A flat, partly greasy protein surface is an awkward thing to grip. Nonpolar side chains gain little unless they fit closely enough to exclude water, while charges and backbone groups need partners to replace the water they lose. The target here, a TlpA disulfide reductase family protein from Brachymonas denitrificans, offers a mixture of such groups: an exposed tryptophan, prolines, a methionine, a leucine and scattered charges. The binder is a nanobody. All structures are computed, and every verdict on binding comes from assessing those models, without any measurement.

Target: MTSPRKNPAAAPTRRGWLGWAAAAAGLGAAGLAAWRFGAGPSVPQPPADWWSQRLAPPQGDGTVALSTFRGKPLVLNFWATWCPPCIRELPLLDAFYQQHRQNGLQMLGIAVDQPEAVTRFLRQRPLDFPVLLAGDAGMGLALPLGNNRNALPFSVLFNADGEALEHRLGEIDQNTLARWAGMVQLAKS

Starting nanobody: QVQLQESGGGLVQAGGSLRLSCAASGRIFSVNPMGWYRQAPGKERELVATITSDGDTYYADSVRGRFTIARDNAKNTVYLQMNSLNPEDTAVYYCNAFIKEPGESFVILYWGQGTQVTVSS

Modelled complex:
């Protein structure tokens, strides 16, 4: 006897209560505790060969392996000079880097853009954190990290072990960066 | 929803020309940049040319001087004029664009479905 009969049988599979039992079994007390305290990862992890990728800096010869940025907490940011929301967040990211670099924070900007455009931009608007060029392959580097919308800007927080902790699709804000600092304990180091 | 539609591919003799077109349609606030990529059998997709809404262009070295990219900002349409074609230009040509939809704080990369260009020797 459903307490109001106006509910249009939203779960009409067999008899409803079978679906209830299955849902309750999947979210039992141990599962709820694990879910509430974040025992399992819900954020995509980079594939095994992701860190071996090599990207060129805007100036100079040669390439830099992404594995160079493991070992410390990392904020990774995908951006482009033609992307207005990307440009709007850069001062906030740069200030966050300056605030936390002495406490172990690394930051890396991956530009989905042409070398000349990035070099010209950085000459006029320098950043304290390093930038590497991904060119045409840049969105492909972001996809396995959870950028399933193919969107810019896109940011990822990694811990010192290279595990992705959280990502942000779109323009990042001060509250998100403050939370990220806490997740990797930057304010206490 | 947002779509990119290519046209203008086909079979052409070496030394000939083709003109590709690609139009963006749907809920669009802005489109920038737009570009052409190509993928030959057994190879990775590679950049051919890009153009910004301000008219700045980039070309792959293999096509510089033979191909010209242009756009019509009012129609959200990009064109690729391909001259002096050779068999190495045979590929599926894809357009792409970063598109900001109204009210969003990000841009999204969209791809067309591709158009075949075949250059016979």
């Amino acid at each position: 006897m459903t307490s109001p009969r106006k509910n249009p049988a939203a779960a009409p599979t067999r008899r409803g209560w079978l679906g209830w039992a299955a849902a309750a079994a999947g979210l039992g007390a141990a599962g709820l505790a694990a879910w509430r305290f974040g025992a399992g990862p819900s954020v995509p992890q980079p594939p095994a060969d992701w860190w071996s990728q090599r990207l060129a800096p805007p100036q100079g010869d040669g390439t830099v392996a992404l594995s160079t940025f493991r070992g410390k907490p990392l904020v990774l940011n995908f951006w482009a000079t033609w992307c207005p929301p990307c440009i709007r967040e850069l001062p906030l990211l740069d200030a966050f880097y300056q605030q936390h670099r002495q406490n172990g924070l690394q930051m890396l900007g991956i530009a989905v853009d042409q070398p000349e455009a990035v070099t010209r931009f950085l000459r006029q608007r320098p950043l304290d954190f390093p930038v590497l060029l991904a060119g045409d392959a840049g969105m492909g580097l972001a996809l396995p990290l959870g950028n399933n919308r193919n969107a810019l800007p896109f940011s990822v927080l990694f811990n010192a072990d290279g595990e992705a902790l959280e990502h942000r699709l779109g323009e990042i804000d001060q509250n998100t960066l403050a939370r990220w600092a806490g997740m990797v304990q930057l304010a206490k180091s | 929803q947002v779509q990119l539609q290519e046209s203008g591919g086909g079979l052409v003799q070496a030394g000939g020309s083709l003109r590709l077109s690609c139009a963006a349609s749907g809920r669009i606030f802005s489109v920038n940049p737009m570009g052409w990529y190509r993928q030959a059998p057994g190879k990775e997709r590679e950049l051919v040319a890009t153009i910004t809404s301000d008219g700045d262009t980039y070309y792959a070295d293999s096509v510089r001087g033979r191909f010209t990219i242009a756009r019509d900002n009012a129609k959200n349409t990009v064109y690729l004029q391909m001259n002096s074609l050779n068999p190495e230009d045979t590929a599926v040509y894809y357009c792409n664009a970063f598109i900001k939809e109204p009210g969003e704080s990000f841009v999204i990369l969209y791809w067309g479905q591709g158009t075949q260009v075949t250059v016979s020797s």

Residues are numbered sequentially along each chain, not by an antibody scheme. Each mutant is built from and compared with the best design so far, called the template. Edits are always in the nanobody, and the residues they touch are the target's.

The first mutant combines Y58P, S105P, V107D and L109S. In CDR2, Tyr58 rests on Gln114. In CDR3, Ser105 grazes the target, Val107 packs on Leu152, and Leu109 on Met139; the last two also make backbone hydrogen bonds to Leu152 and Asn150, respectively. Predicted binding is much weaker, and no reliable pose emerges. Putting a charge beside a leucine could be costly, as could two new prolines, but the causes cannot be separated.

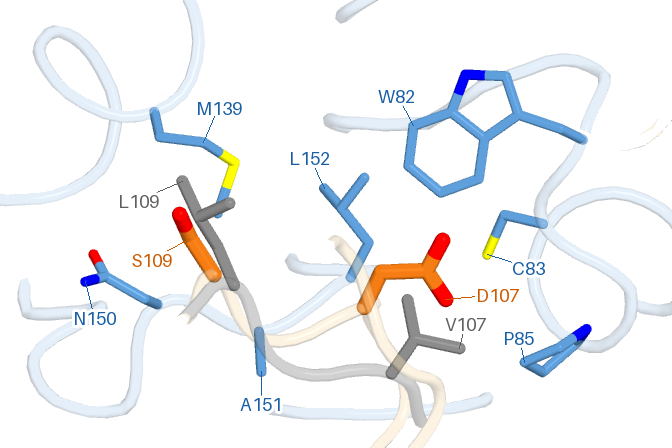
V107D and L109S, overlaid on the template's pose near Met139, Asn150 and Leu152, with old side chains gray, new ones orange and target residues blue. These views use one predicted model apiece and draw its polar contacts as dashes; the discussion ignores those that don't recur across predictions.

N32Y changes a CDR1 asparagine that only brushes Trp82. The modelled interaction gets stronger, and this mutant becomes the template. Tyr32 lies against Trp82 and Pro84, while the nanobody's Val107 shifts its side-chain contact from Leu152 to Trp82 and Pro85. A broad aromatic ring probably covers the tryptophan and proline better than a small amide can.

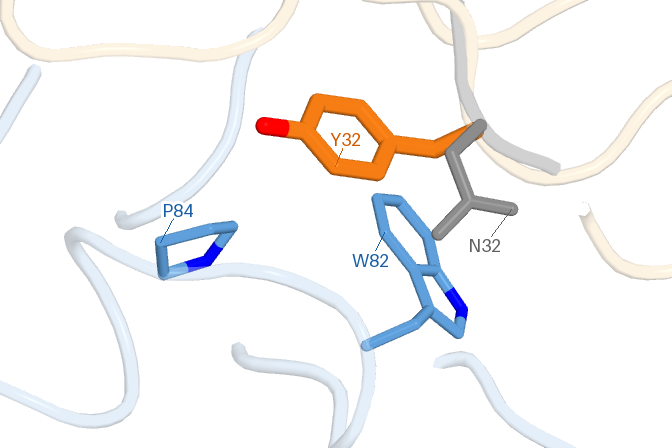
N32Y beside the target's Trp82 and Pro84.

F98I replaces a CDR3 ring that touches Trp82, Met139 and Leu152 at once. The mutant is expected to be a much weaker binder. Ile98 reaches only Trp82. The nanobody's Tyr32 and Val107 also lose that tryptophan, and its framework Tyr37 loses a hydrogen bond to the target's Asp136. Being hydrophobic seems insufficient without the ring's reach.

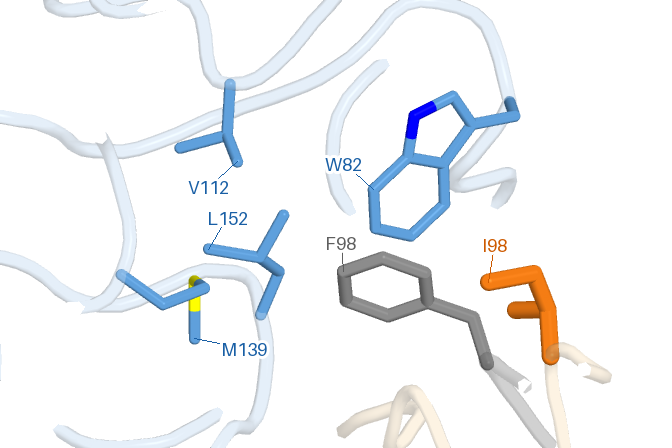
F98I among the target's Trp82, Met139 and Leu152.

V107A trims the valine that sits against Trp82 and Pro85 and bonds through its backbone to Leu152. Predicted binding is much weaker. Ala107 keeps the hydrogen bond but neither packing contact, suggesting that, in this template, nothing makes up for the missing methyl groups.

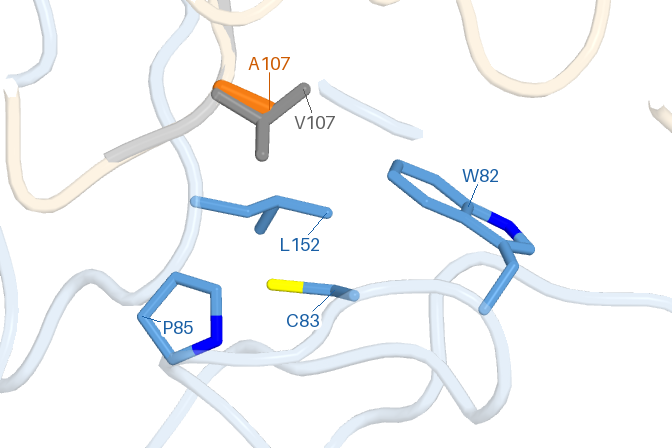
V107A near the target's Trp82, Pro85 and Leu152.

F98T puts a small polar residue where phenylalanine spans Trp82, Met139 and Leu152. The modelled interaction gets much weaker. Thr98 touches only Trp82, and the nanobody's Tyr37 again loses its hydrogen bond. Although Val107 now meets the target's Leu152, that apparently cannot replace the ring.

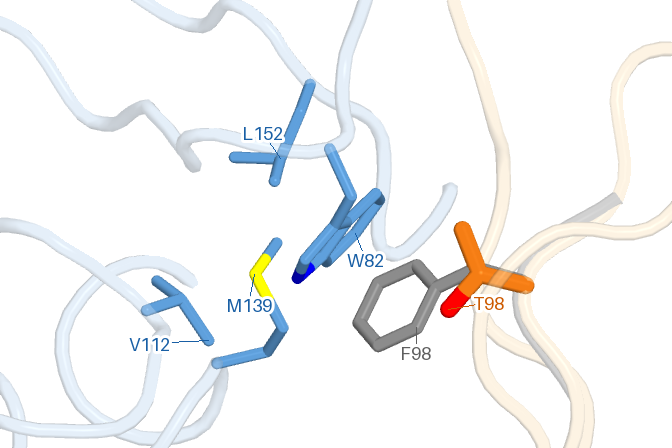
F98T with the target's Trp82, Met139 and Leu152.

F106G removes a CDR3 side chain that lies across Arg149, Ala151 and Gly170. A much weaker binder is expected. Gly106 only skims Pro85 and Leu152, and the Tyr37 hydrogen bond disappears. Glycine probably costs twice, by leaving surface uncovered and by making the loop more flexible.

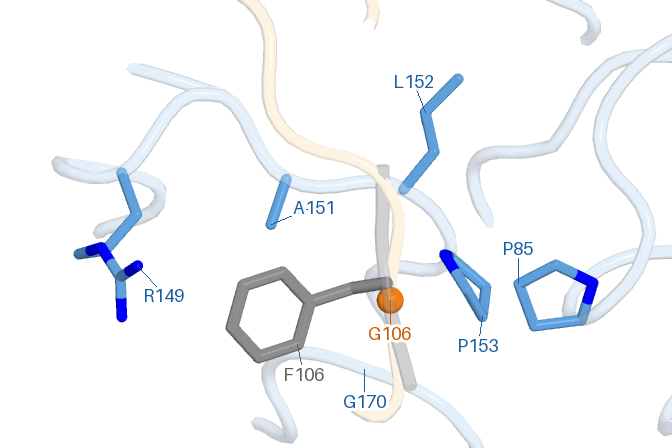
F106G near the target's Arg149, Ala151 and Gly170.

Y58F takes the hydroxyl off the tyrosine resting on Gln114. Predicted binding is essentially unchanged, so the template stays. Phe58 makes the same contact, which implies that the hydroxyl contributes little.

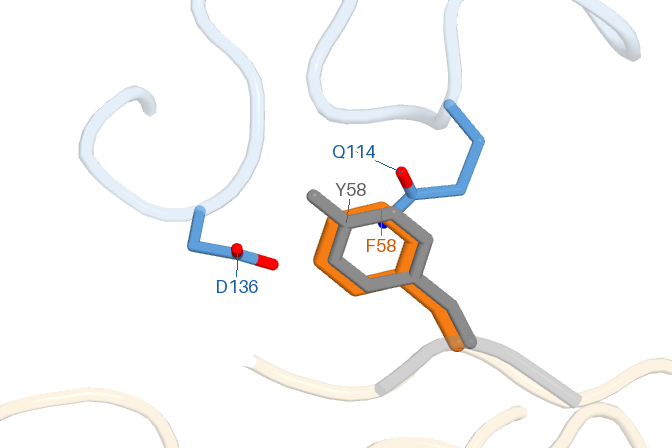
Y58F near the target's Gln114 and Asp136.

The next mutant carries Y32N, F98Y, F106L and L109N. Tyr32 covers Trp82 and Pro84, Phe98 spans its three nonpolar partners, Phe106 lies along Arg149, and Leu109 touches Met139 and Asn150. The modelled interaction gets weaker. Asn32 hardly meets Trp82, Tyr98 misses Leu152, and Asn109 gives up Met139 while adding a hydrogen bond to Asn150. Leu106 still packs on Arg149 and Ala151. Undoing the helpful tyrosine at 32 plausibly explains part of the loss.

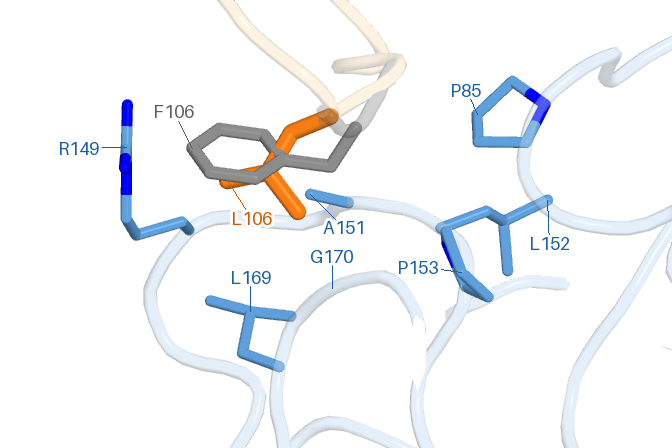
F106L near the target's Arg149, Ala151 and Leu169.

Y32N and F98Y return alongside V31I and P102R. The two old rings both touch Trp82, whereas Val31 and Pro102 have no lasting target contact. This mutant is expected to be a much weaker binder. Asn32 only brushes Trp82, Tyr98 loses Met139 and Leu152, and Ile31 and Arg102 find no steady partner. Thinner nonpolar packing is a likely cause, though the contacts do not say why Tyr98 sits differently this time.

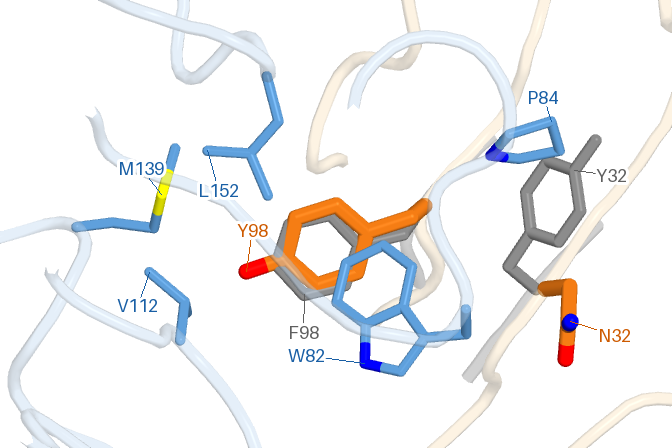
F98Y and Y32N around the target's Trp82, Pro84, Met139 and Leu152.

P33W, Y58H, F98L and L109M come together. Pro33 in CDR1 touches Trp82, Tyr58 touches Gln114, and Phe98 and Leu109 share Met139. Predicted binding is much weaker. Trp33, Leu98 and Met109 all meet Trp82, but neither 98 nor 109 reaches Met139, and His58 has no steady contact. Gathering side chains on the tryptophan may be a poor trade for uncovering its neighbors.

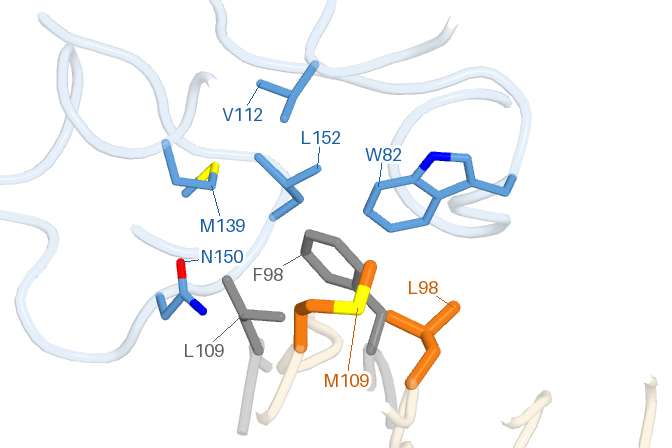
F98L and L109M near the target's Trp82, Met139 and Asn150.

Another mutant pairs P33W with F106T, I108D and L109S. Pro33 meets Trp82, Phe106 and Ile108 both lean on Arg149, and Leu109 contacts Met139 and Asn150. The modelled interaction gets weaker. The pose shifts, with Thr106 hydrogen-bonding to Arg149, Asp108 forming a salt bridge to it, and Ser109 missing Met139. Exposed polar pairs compete with water, so they may not repay the lost packing.

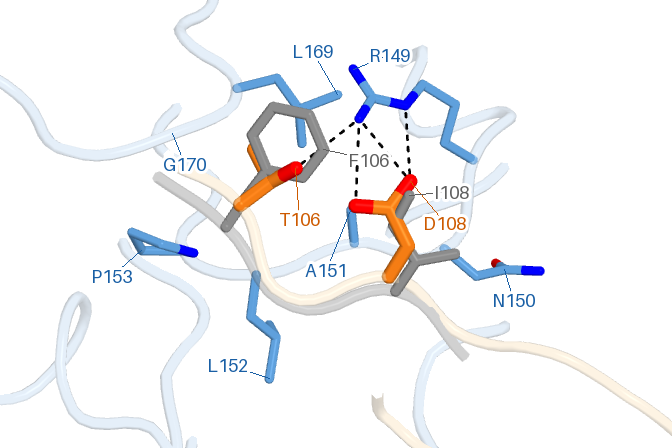
F106T and I108D beside the target's Arg149, Ala151 and Leu169.

F98L is now made alone, at the ring joining Trp82, Met139 and Leu152. Predicted binding is much weaker, with no dependable pose to inspect. Together with isoleucine and threonine, this suggests that the position needs phenylalanine's size and flat shape.

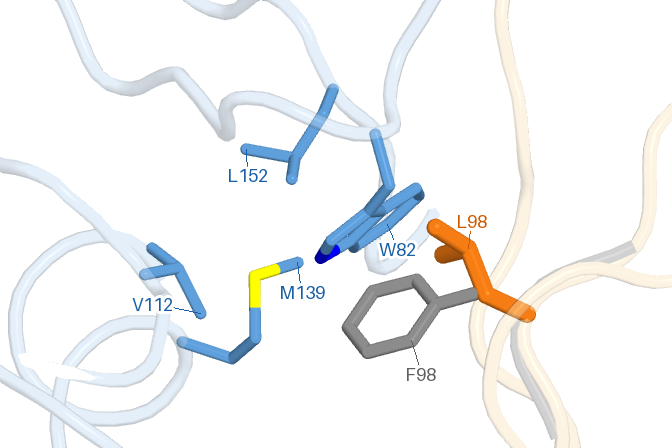
F98L, overlaid on the template's pose among Trp82, Met139 and Leu152.

P33A, V107T, I108V and L109F alter two residues touching Trp82, one touching Arg149 and one touching Met139, respectively. The mutant is expected to be a much weaker binder. The model cannot place it confidently, so no edit can be singled out. Modest changes in shape and polarity may add up when three are consecutive.

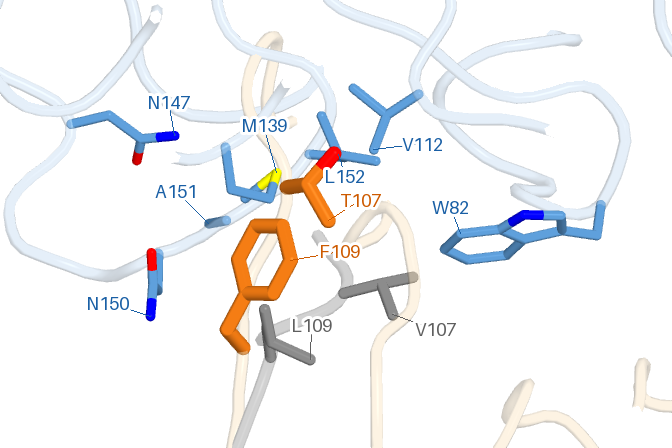
V107T and L109F, overlaid on the template's pose near Trp82, Met139 and Leu152.

Y32I, F106S, I108N and L109T replace the ring on Trp82 and Pro84, both side chains packed on Arg149, and the leucine on Met139. The modelled interaction gets much weaker, and the pose is uncertain. Losing two rings while making three CDR3 positions polar probably leaves too little surface to bury.

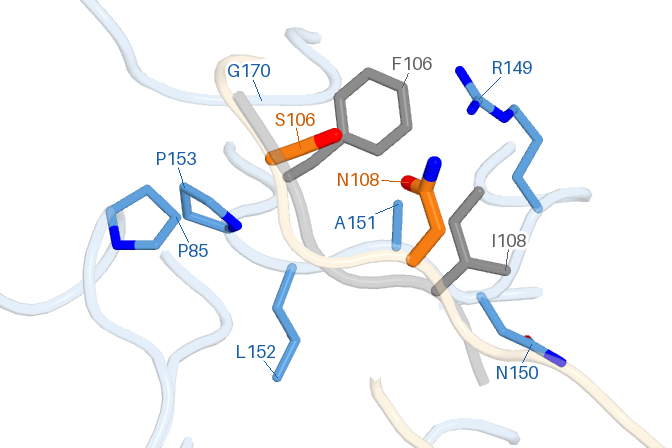
F106S and I108N near the target's Arg149, Asn150 and Ala151.

P33D exchanges the proline against Trp82 for an acid. Predicted binding is much weaker, again without a trustworthy pose. A short carboxylate may be hard to strip of water beside the tryptophan, and the target's Asp136 could repel it.

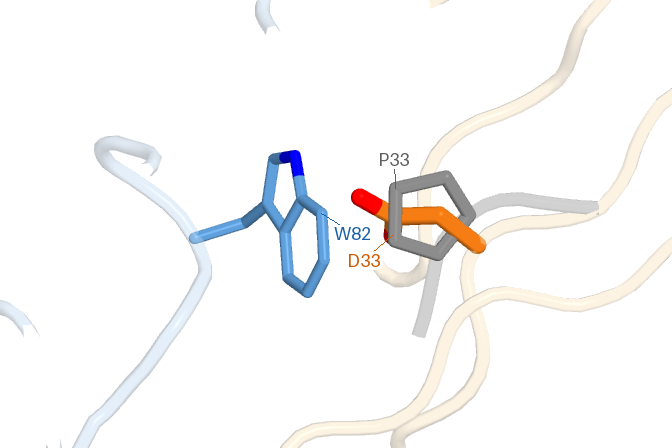
P33D, overlaid on the template's pose beside Trp82.

Y32N, F106N, I108T and L109I change the tyrosine covering Trp82 and Pro84, the two residues leaning on Arg149, and the leucine touching Met139 and Asn150. A much weaker binder is expected, and no convincing pose forms. Swapping two rings for small amides is a plausible cause, though neither swap is isolated here.

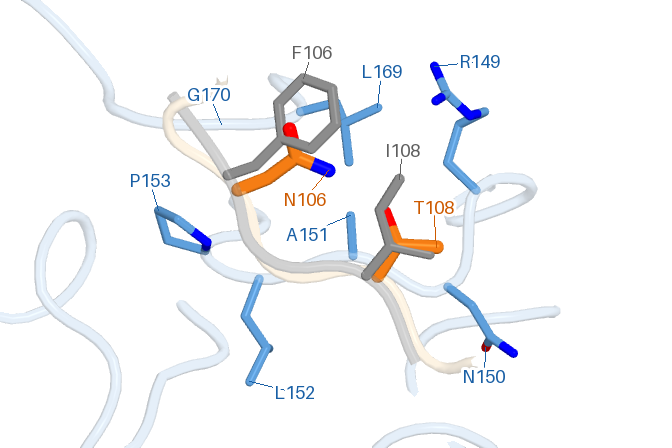
F106N and I108T, overlaid on the template's pose near Arg149, Ala151 and Gly170.

S105R lengthens a serine that lightly touches Pro85, Pro153, Gly170 and Glu171. Predicted binding stays about the same, and the template is kept. Arg105 gains a salt bridge, packing and a backbone hydrogen bond with Glu171, while the nanobody's Tyr37 loses its bond to Asp136. These may offset each other, or the exposed bridge may be worth little.

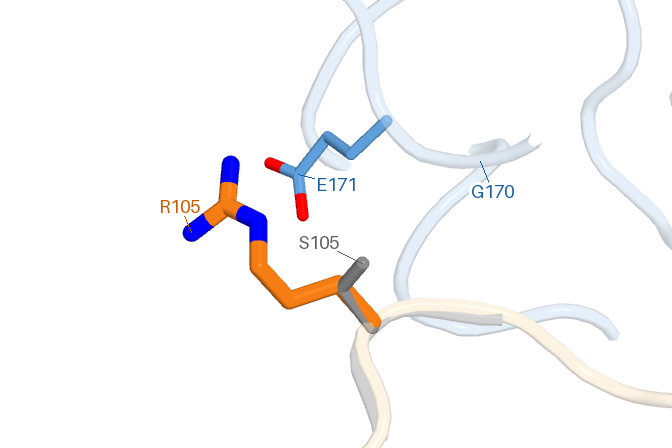
S105R beside the target's Gly170 and Glu171.

P33K, Y58N, V107A and I108T are made together. Pro33 touches Trp82, Tyr58 rests on Gln114, Val107 packs on Trp82 and Pro85, and Ile108 on Arg149. The modelled interaction gets stronger, and this mutant becomes the template. Lys33 keeps the Trp82 contact and forms a salt bridge with Asp136, while Asn58 still meets Gln114. Ala107 retains only its backbone bond, and Thr108 makes slight contact.

Elsewhere in the nanobody, Tyr32 extends to Pro85, Thr52 reaches Trp82 and Glu104 pairs with Arg149, although Leu109 leaves Met139. Lysine's hydrocarbon stem and charged tip look well suited to a tryptophan beside an aspartate, but no edit can claim the gain alone. V107A, harmful by itself, may be tolerated because other residues now cover the valine's former partners.

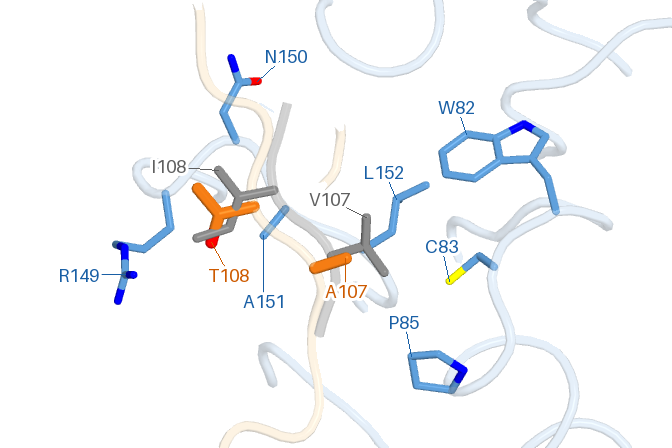
V107A and I108T near the target's Trp82, Pro85, Arg149 and Leu152.

This design, carrying N32Y, P33K, Y58N, V107A and I108T, is the best overall. Its modelled interface is confident, and its predicted binding is much stronger than that of the starting nanobody.

Final nanobody: QVQLQESGGGLVQAGGSLRLSCAASGRIFSVYKMGWYRQAPGKERELVATITSDGDTNYADSVRGRFTIARDNAKNTVYLQMNSLNPEDTAVYYCNAFIKEPGESFATLYWGQGTQVTVSS

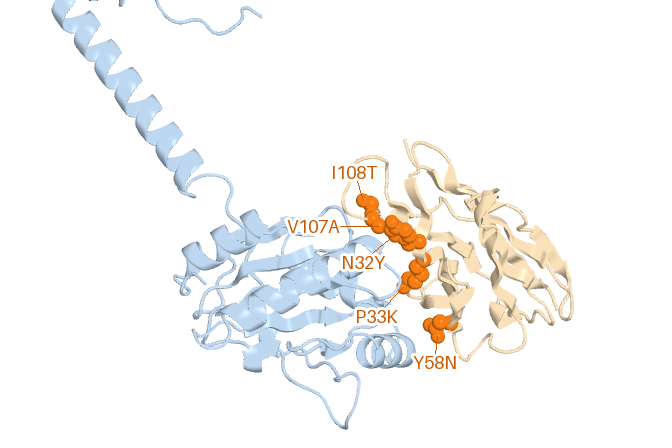
The final complex, with the target pale blue, the nanobody pale orange and side chains that differ from the start as orange spheres.

For this target, the predictions favor surrounding Trp82 with well-fitted side chains. The nanobody needs phenylalanine at 98 to join Trp82, Met139 and Leu152, and benefits from tyrosine at 32 over the tryptophan and nearby prolines. A bulky residue at 106, best supported for phenylalanine, covers Arg149 through Ala151 and Gly170, while backbone hydrogen bonds from 107 and 109 hold CDR3 against the target's Leu152 and Asn150.

Around that core, the best model places complementary charges: the nanobody's Lys33, Asp56 and Glu104 face the target's Asp136, Arg120 and Arg149, respectively. Positions 58 and 105 appear more forgiving. The predictions argue against smaller side chains at 98, glycine at 106, aspartate at 33, shrinking 107 without other cover for Trp82 and Pro85, and giving up several nonpolar contacts for exposed polar ones.